Side-chain changes in a minibinder against a DNA methyltransferase

The target was a site-specific DNA-methyltransferase (adenine-specific), or possibly one domain of it.

Target sequence: MKVQTKRKLLSECNLWCIVSLPPKVFVNAGAASKTNLLFFTKGEATEEIWYYDLSDLNITKRQPLTIAHFEEFFKLLPKRGVSERSWCVPIEEIEAKNYDLKAVNPNRKEKEDTRTPQELLSIIESCTEEIKDAMALLRRRGV

Starting minibinder: MEIVKKLLKFFIENKDKIEKLIEKEDIDFLYSPSDKPKEIGMMVTNDDDDGEKPAVFNEKDLN

Folding the sequences together gives this model.
Amino acid sequence: MKVQTKRKLLSECNLWCIVSLPPKVFVNAGAASKTNLLFFTKGEATEEIWYYDLSDLNITKRQPLTIAHFEEFFKLLPKRGVSERSWCVPIEEIEAKNYDLKAVNPNRKEKEDTRTPQELLSIIESCTEEIKDAMALLRRRGV
Amino acid sequence: MEIVKKLLKFFIENKDKIEKLIEKEDIDFLYSPSDKPKEIGMMVTNDDDDGEKPAVFNEKDLN
């Protein structure tokens, strides 16, 4: 959505909940694309958004998304409770981010790549050494 | 929240149709008339699709 569309939505509707779903919910979505469900009430303005994060679910054709995956969501919904999967973001923070609605779960930093640049470089160096060793072995065998 | 549950069941049961609706632009978020104050709706979006219209489902669509 464009920024102007997001501003209009937030001023004319109360966007009170965003649910993040895993990427495989739609067959034709890109592998990295996440689907979001935005729940709103018309005729109000948005003051706070309650996020609920299901983006880590392992959804397949054999294990599709079902209503049972939302059991905790329904327990928390009446009071918009904070949990390992849910948090609130005030509209002022959204406005400060130029209307970025993207869910960033503060409790799931470990599932996002938390490796420091030094750790990533170490992994790259290790892989490079393995490649060098494999190439040296092949050269010794006359290939 | 019975309406939210109905909207979610609709999404789950119809996700293949909803995917096609997003591609066809058959649903208009901002043009759904409502004489009912505080009508609840659900919008379906993707994070990486800047050019696609979101699919919008209102409480009245569950009849």

All structures and changes in binding described here came from computational prediction and scoring, not from laboratory measurement.

The first step, Ile12→Val in the binder's first helix, left the modelled interaction about as strong as in the starting design. Ile12 had rested against the target's Thr66, Ile67 and Phe70, whereas valine, one carbon smaller, met Leu65 and Thr66. New contacts elsewhere, including a hydrogen bond from binder Lys15 to the backbone of target Leu65, may have offset the losses. The starting design remained the reference, the best design so far and the basis for the next change.

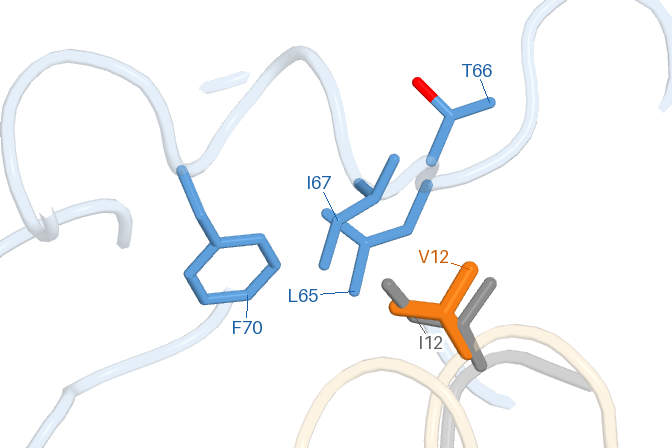
Ile12→Val, with the old side chain in gray, the new one in orange, and target Leu65, Thr66, Ile67 and Phe70 in blue. In every panel, a dashed line is a polar contact in that particular model; some don't hold up in repeat predictions, and the text doesn't count them.

Lys5→Ser, in the same helix, made no appreciable difference to the score and was not kept. Serine touched target Phe74 as lysine had, which suggests that this contact did not require a long, charged side chain.

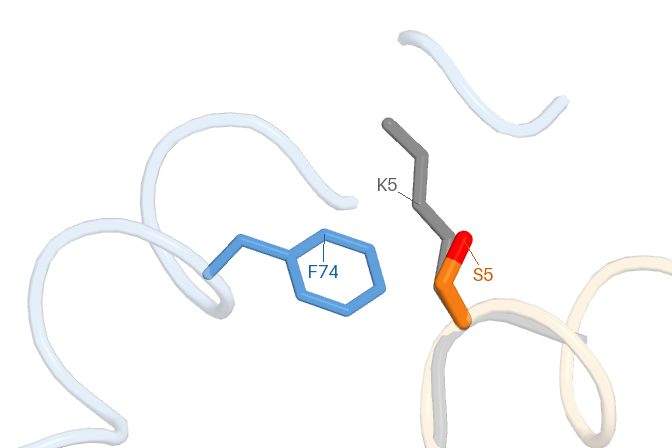
Lys5→Ser beside target Phe74.

Combining Val4→Trp, Leu8→Tyr and Asn46→Tyr produced a poorer predicted binder. In the helix, Trp4 retained target Trp16 and Leu77, and Tyr8 retained Phe70 and Phe74, but both lost Phe39 and Phe73. In the binder's second strand, Tyr46 lay against target Ala29 and Thr35 without asparagine's hydrogen bond to Thr35. Bulky rings may have fitted the target's aromatic surface less well than aliphatic side chains, although no single change could be blamed.

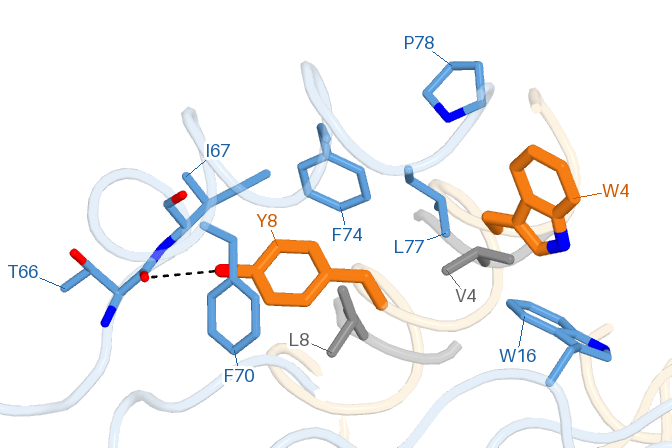
Leu8→Tyr and Val4→Trp among target residues including Trp16, Phe70, Phe74 and Leu77.

With Asp47→Glu, in the loop after the second strand, predicted binding was essentially unchanged, and the reference stood. The longer acid preserved the main-chain hydrogen bond with target Lys34 but gave up packing against that residue and a hydrogen bond to Asn36. Those contacts were apparently dispensable here, or were balanced by new packing between binder Thr45 and target Leu38.

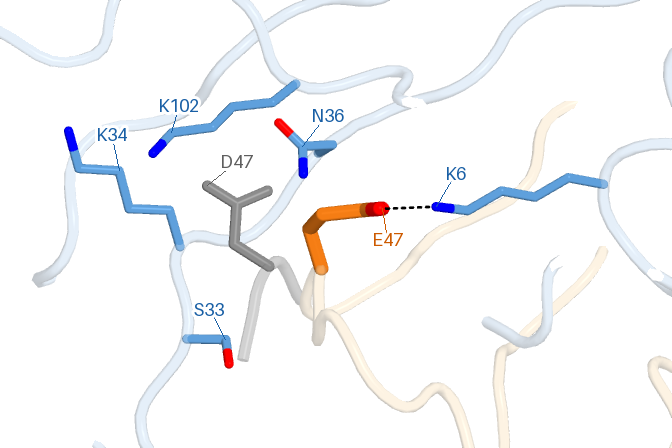
Asp47→Glu with target Lys6, Ser33, Lys34, Asn36 and Lys102.

The next step made Ile12→Tyr, Ile22→Ala and Gly41→Met, and the modelled interaction became weaker. In the reference, Ile12 had contacted target Thr66, Ile67 and Phe70, Ile22 had touched Phe26, and Gly41 had paired with the backbone of Phe40. The variant could not be placed reliably on the target, so its contacts offered no explanation.

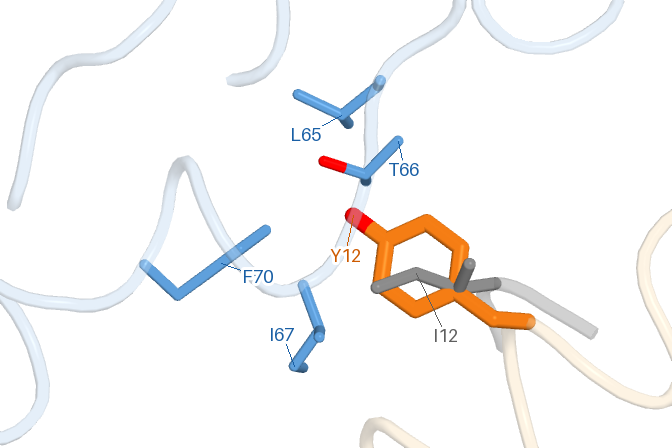
Ile12→Tyr with target Leu65, Thr66, Ile67 and Phe70.

A design carrying Glu19→Met, Glu39→Leu and Thr45→Leu was inferior by the score. Met19, in the helix, stayed against target Phe26 but lost the hydrogen bond to the Asn28 backbone. Leu39, in a loop, kept its main-chain bond with target Lys42 but could not form glutamate's salt bridge. Leu45 added packing against target Met1 and Leu38. Taken together, the added nonpolar contact seemed not to repay the polar interactions and other packing that were lost.

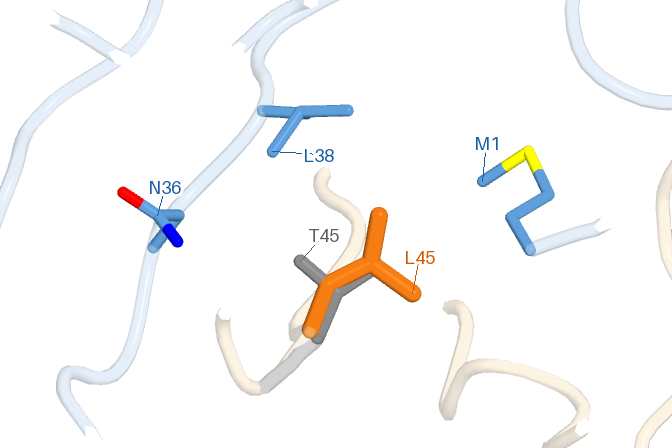
Thr45→Leu beside target Met1, Asn36 and Leu38.

Leu8→Met scored about level with the reference and was not carried forward. The flexible methionine retained target Phe39, Phe70, Phe73 and Phe74 and also reached Leu37 and Ile67. This hydrophobic patch thus accepted another nonaromatic side chain, but touching more residues brought no predicted advantage.

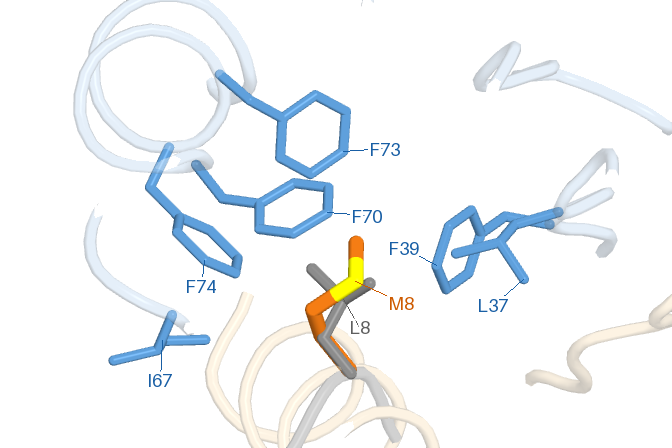
Leu8→Met among target Leu37, Phe39, Ile67, Phe70, Phe73 and Phe74.

After Ile40→Val, in the loop preceding the second strand, the modelled interaction was neither stronger nor weaker, and isoleucine was retained. Both side chains only grazed target Trp16, Phe40 and Thr41, so removing one carbon probably sacrificed little.

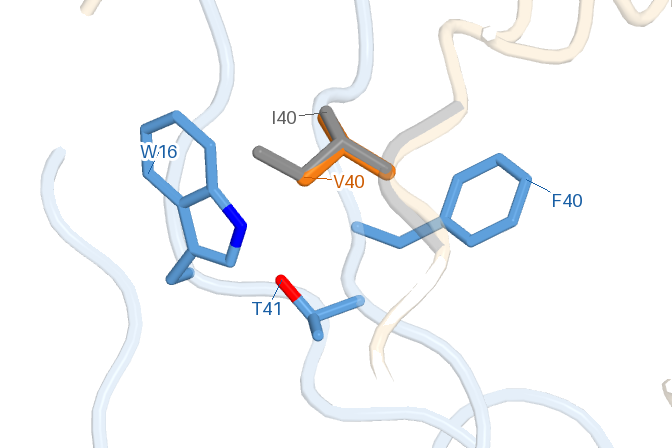
Ile40→Val near target Trp16, Phe40 and Thr41.

Leu30→Tyr, in the first strand, gave a comparable predicted binder. Neither residue made lasting contact with the target, consistent with the lack of effect. The starting design was still the reference.

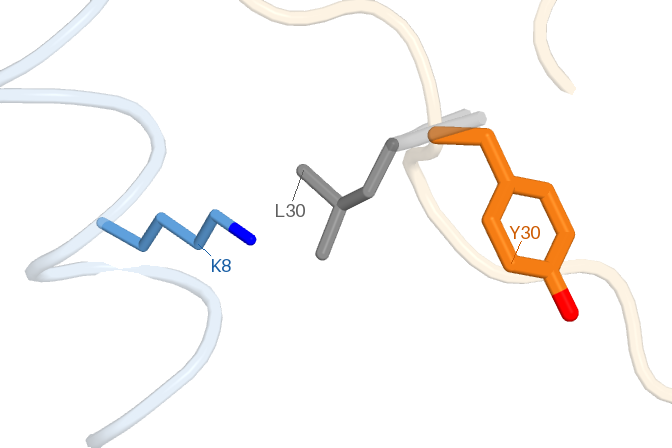
Leu30→Tyr with target Lys8.

The following step made Leu7→Tyr, Leu8→Ile and Gly41→Leu, and the modelled interaction became stronger. Tyr7 lay against target Phe39 as leucine had, while Ile8 exchanged Phe73 for Ile67 and kept Phe39, Phe70 and Phe74. In the second strand, Gly41 had offered only a backbone hydrogen bond with target Phe40; leucine preserved it and added packing against Phe40 and Lys42.

Placing a nonpolar side chain beside an aromatic ring and the hydrocarbon stem of a lysine was a plausible source of the gain, but none of these changes was tested alone. Binder Glu39 lost its salt bridge and backbone bond to target Lys42, which now bonded to the backbone of binder Phe29. All three changes were carried into the new reference.

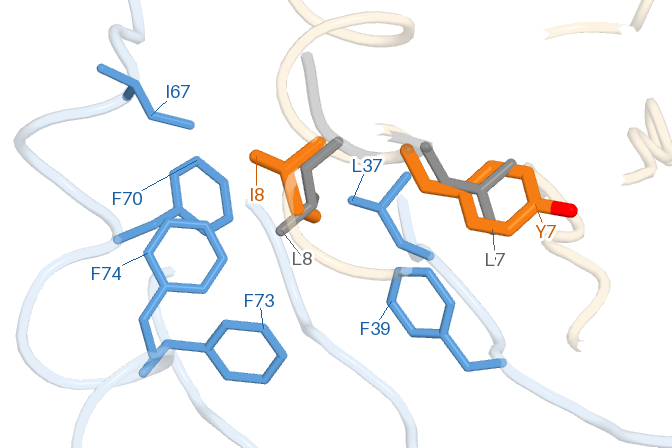
Leu8→Ile and Leu7→Tyr with target Leu37, Phe39, Ile67, Phe70, Phe73 and Phe74.

Glu52→Arg, in the loop before the third strand, yielded a far better predicted binder. Glutamate had only brushed target Met1, and arginine only brushed Met1 and Lys2, so local contacts did not explain the size of the effect. Farther away, the binder's helix gained packing of Lys5 on target Ile67, Ile8 on Phe73 and Ile12 on Leu65, while binder Phe11 and Phe29 lost some contacts. The charge reversal may have acted indirectly, through the way the whole binder was seated. This design became the reference.

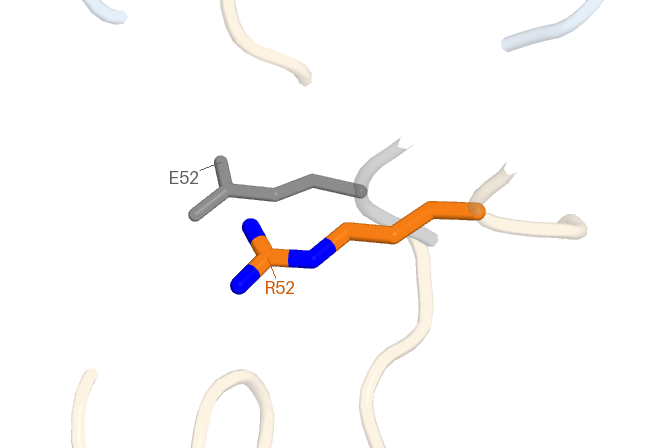
Glu52→Arg, with no target residue near enough to be drawn.

With Asp16→Glu, Ile27→Leu and Asp48→Glu, the design was expected to be a much weaker binder. Position 16 stayed out of the interface, and the loop residue Leu27 acquired a contact with target Thr5. Asp48 had scarcely met the target, whereas Glu48 formed a salt bridge with its Lys6 but also approached its Asp100. Repulsion between these acids may have contributed, as may the loss of the helix contacts that had appeared with Arg52.

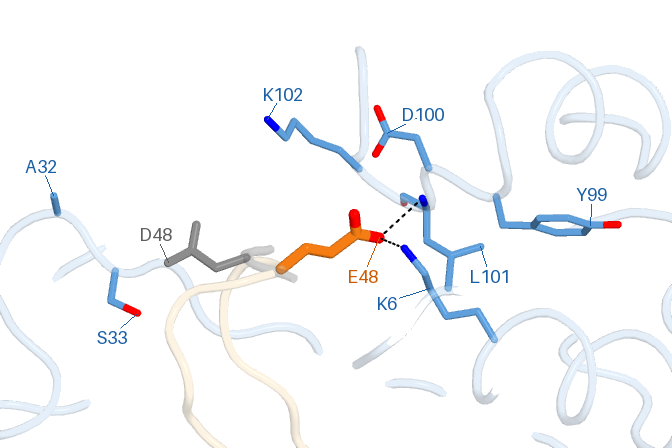
Asp48→Glu among target residues including Lys6, Ser33, Asp100 and Lys102.

Phe11→Ile, Leu30→Ala and Thr45→Ile together weakened the modelled interaction greatly. From the helix, the Phe11 ring had spanned target Leu21, Val25, Phe26 and Leu37, of which isoleucine reached only the last two. Ala30 lost the contact with target Phe40 that Leu30 made in this reference, and Ile45 kept its backbone bond with target Asn36 but shifted from Leu38 to Met1. Reduced hydrophobic coverage was a likely cause, though it could not be apportioned among the changes.

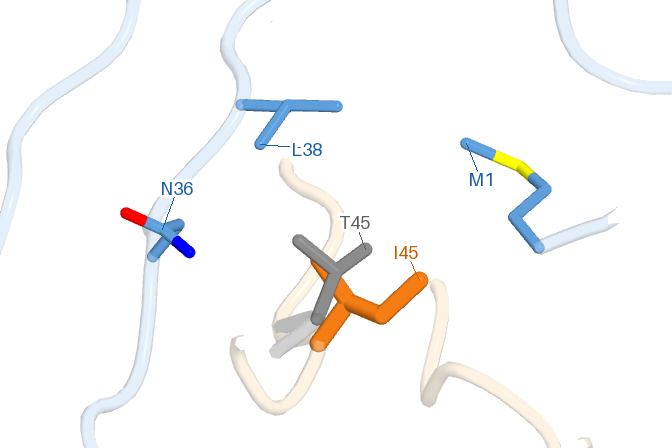
Thr45→Ile beside target Met1, Asn36 and Leu38.

The single change Asn46→Leu was far inferior by the score. Asparagine had lain loosely along target Ser33 to Asn36, while leucine packed against Phe26 and Thr35. Meanwhile, binder Lys5, Ile12 and Leu30 parted from target Ile67, Leu65 and Phe40, respectively. A hydrophobic group beside this polar stretch may have gained local contact at the expense of the overall fit.

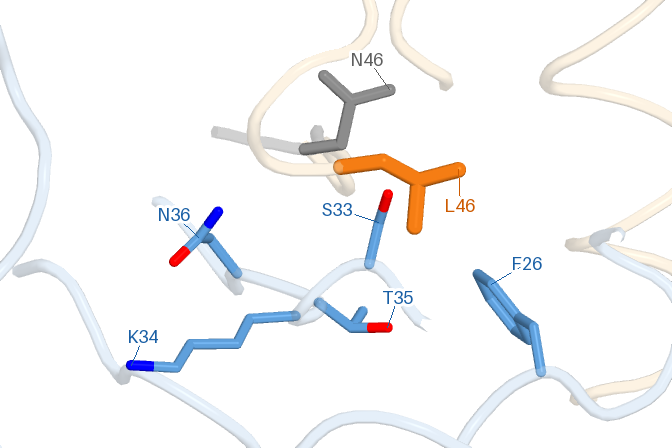
Asn46→Leu with target Phe26 and Ser33 to Asn36.

Ile27→Leu, Lys38→Gly and Glu39→Asp, all in loops, resulted in a much poorer predicted binder. Position 27 had no stable target contact before or after. Gly38 and Asp39 both formed main-chain hydrogen bonds with target Lys42, which their counterparts in the reference lacked. These local gains did not account for the decline, which may instead have reflected lost packing on target Ile67, Leu65 and Phe40.

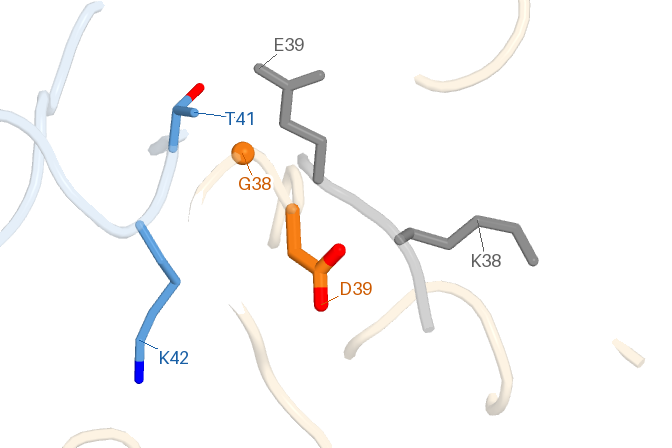
Glu39→Asp and Lys38→Gly beside target Thr41 and Lys42.

When Asp16→Glu and Ile27→Leu were combined with Thr45→Val, the modelled interaction was much weaker. Glu16 remained off the interface, and Leu27 only skimmed target Met1 and Thr5. Valine, similar in shape to threonine, kept both the backbone bond with target Asn36 and the packing on Leu38. The changed sites therefore explained little, although binder Lys5 and Ile12 again lost contacts and Glu19 lost a hydrogen bond to the backbone of target Val27. Every design containing Leu27 had fared badly, but that change was never isolated.

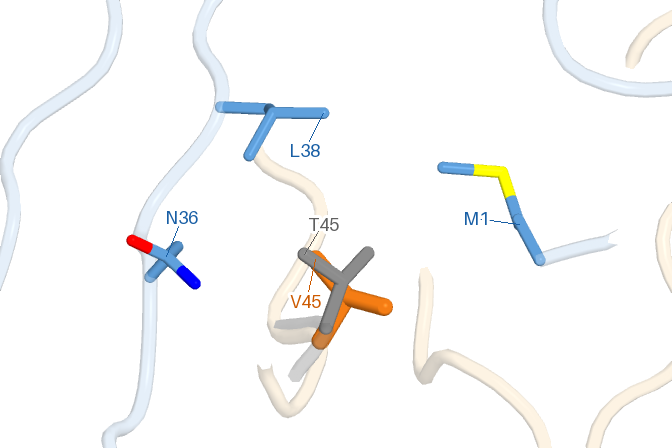
Thr45→Val beside target Met1, Asn36 and Leu38.

The variant with Lys15→Ile, Val44→Ile and Asn46→Ser was expected to bind far more weakly. Ile15 settled against target Phe26, which lysine had hardly touched, while position 44 moved from Phe26 to Leu37. Ser46, like asparagine, made only marginal contact. Binder Met42 lost target Leu37, and binder Lys5 and Leu30 also lost packing, suggesting that the added hydrophobic bulk rearranged the interface more than it extended it.

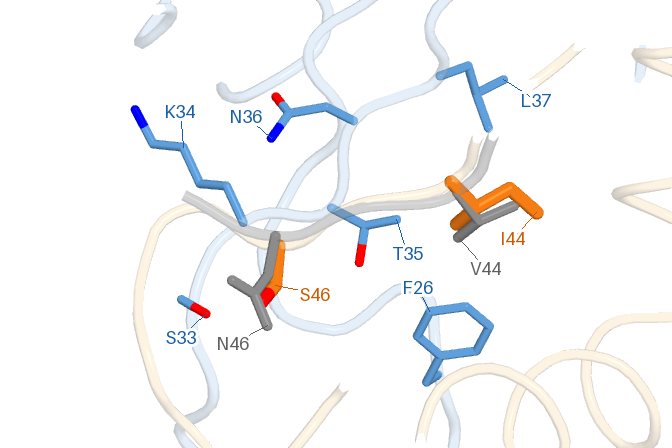
Val44→Ile and Asn46→Ser with target Phe26 and Ser33 to Leu37.

A far poorer predicted binder resulted from Lys5→Gln, Phe11→His and Asp47→Ser. Gln5 kept target Phe74 but not Ile67. His11 made no persistent contact with the hydrophobic cluster that phenylalanine had covered, plausibly because its ring is smaller and more polar. Asp47 had hydrogen-bonded to target Lys34 and Asn36 and lain against Lys102, whereas serine merely grazed Lys34. The losses affected both helix and loop, and their shares could not be separated.

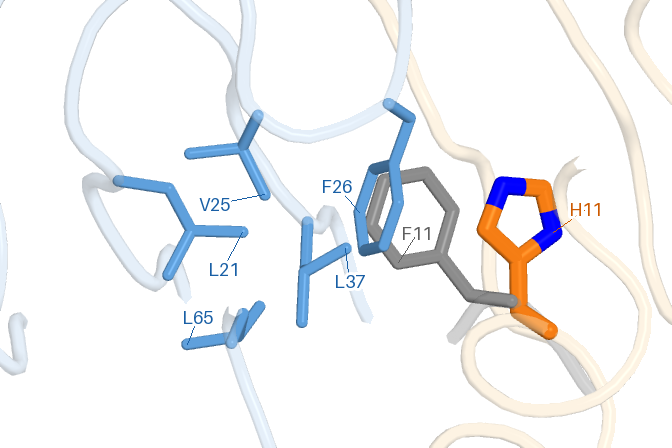
Phe11→His with target Leu21, Val25, Phe26, Leu37 and Leu65.

Asp35→Ile, in a binder loop, made the design markedly inferior by the score. Neither residue held a contact with the target, so there was no direct explanation. The helix contacts gained with Arg52 disappeared, and replacing a charged loop residue with a branched hydrophobic one may have altered the binder's shape or placement.

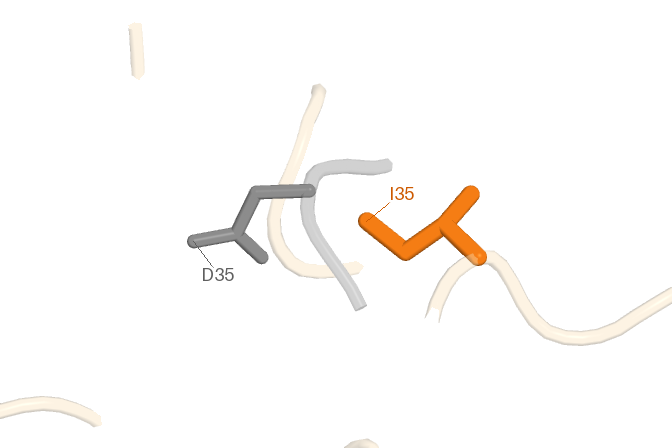
Asp35→Ile, with the old binder superimposed on the new pose and no target residue near enough to be drawn.

The best design overall carried Leu7→Tyr, Leu8→Ile, Gly41→Leu and Glu52→Arg. It was a far better predicted binder than the starting design, and its interface was modelled with confidence.

Final sequence: MEIVKKYIKFFIENKDKIEKLIEKEDIDFLYSPSDKPKEILMMVTNDDDDGRKPAVFNEKDLN

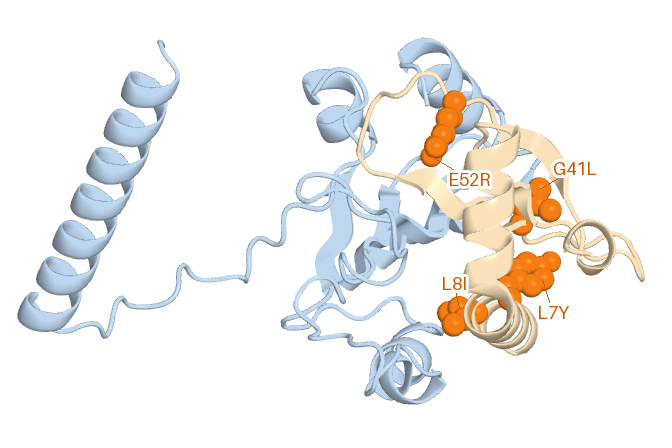
The final complex, with the target in pale blue, the binder in pale orange, and the side chains that differ from the start as orange spheres.

The predictions favored a binder that laid a hydrophobic helix face on the target's aromatic surface and paired a strand with its backbone. On the helix, compact aliphatic residues at positions 4, 8 and 12 covered the target region around Trp16, Phe39, Ile67, Phe70, Phe73 and Phe74, with Tyr7 also against Phe39. Methionine at 8 and valine at 12 were tolerated in the starting design, whereas combinations placing large aromatics at 4, 8 or 12 were disfavored. Position 11 appeared to suit phenylalanine, which spanned target Leu21, Val25, Phe26 and Leu37, although its replacements were tested only alongside other changes. Binder Glu19 and Ile22 also covered target Phe26, with the glutamate bonding to the adjacent backbone.

Along the strand and the loop after it, binder positions 41, 43, 45 and 47 formed main-chain hydrogen bonds with target Phe40, Leu38, Asn36 and Lys34. The preferred design had hydrophobic side chains from Leu41 to Val44, followed by the small polar residues Thr45, Asn46 and Asp47. The predictions argued against leucine at 46 and, less certainly, against a longer acid at 48 near target Asp100. They also strongly preferred arginine to glutamate at 52 and aspartate to isoleucine at 35, for reasons that direct contacts did not reveal. Every variant of the best design scored far lower and lost the contact between binder Lys5 and target Ile67, which suggests that the predictions favored preserving the seating of the helix over adding isolated contacts elsewhere.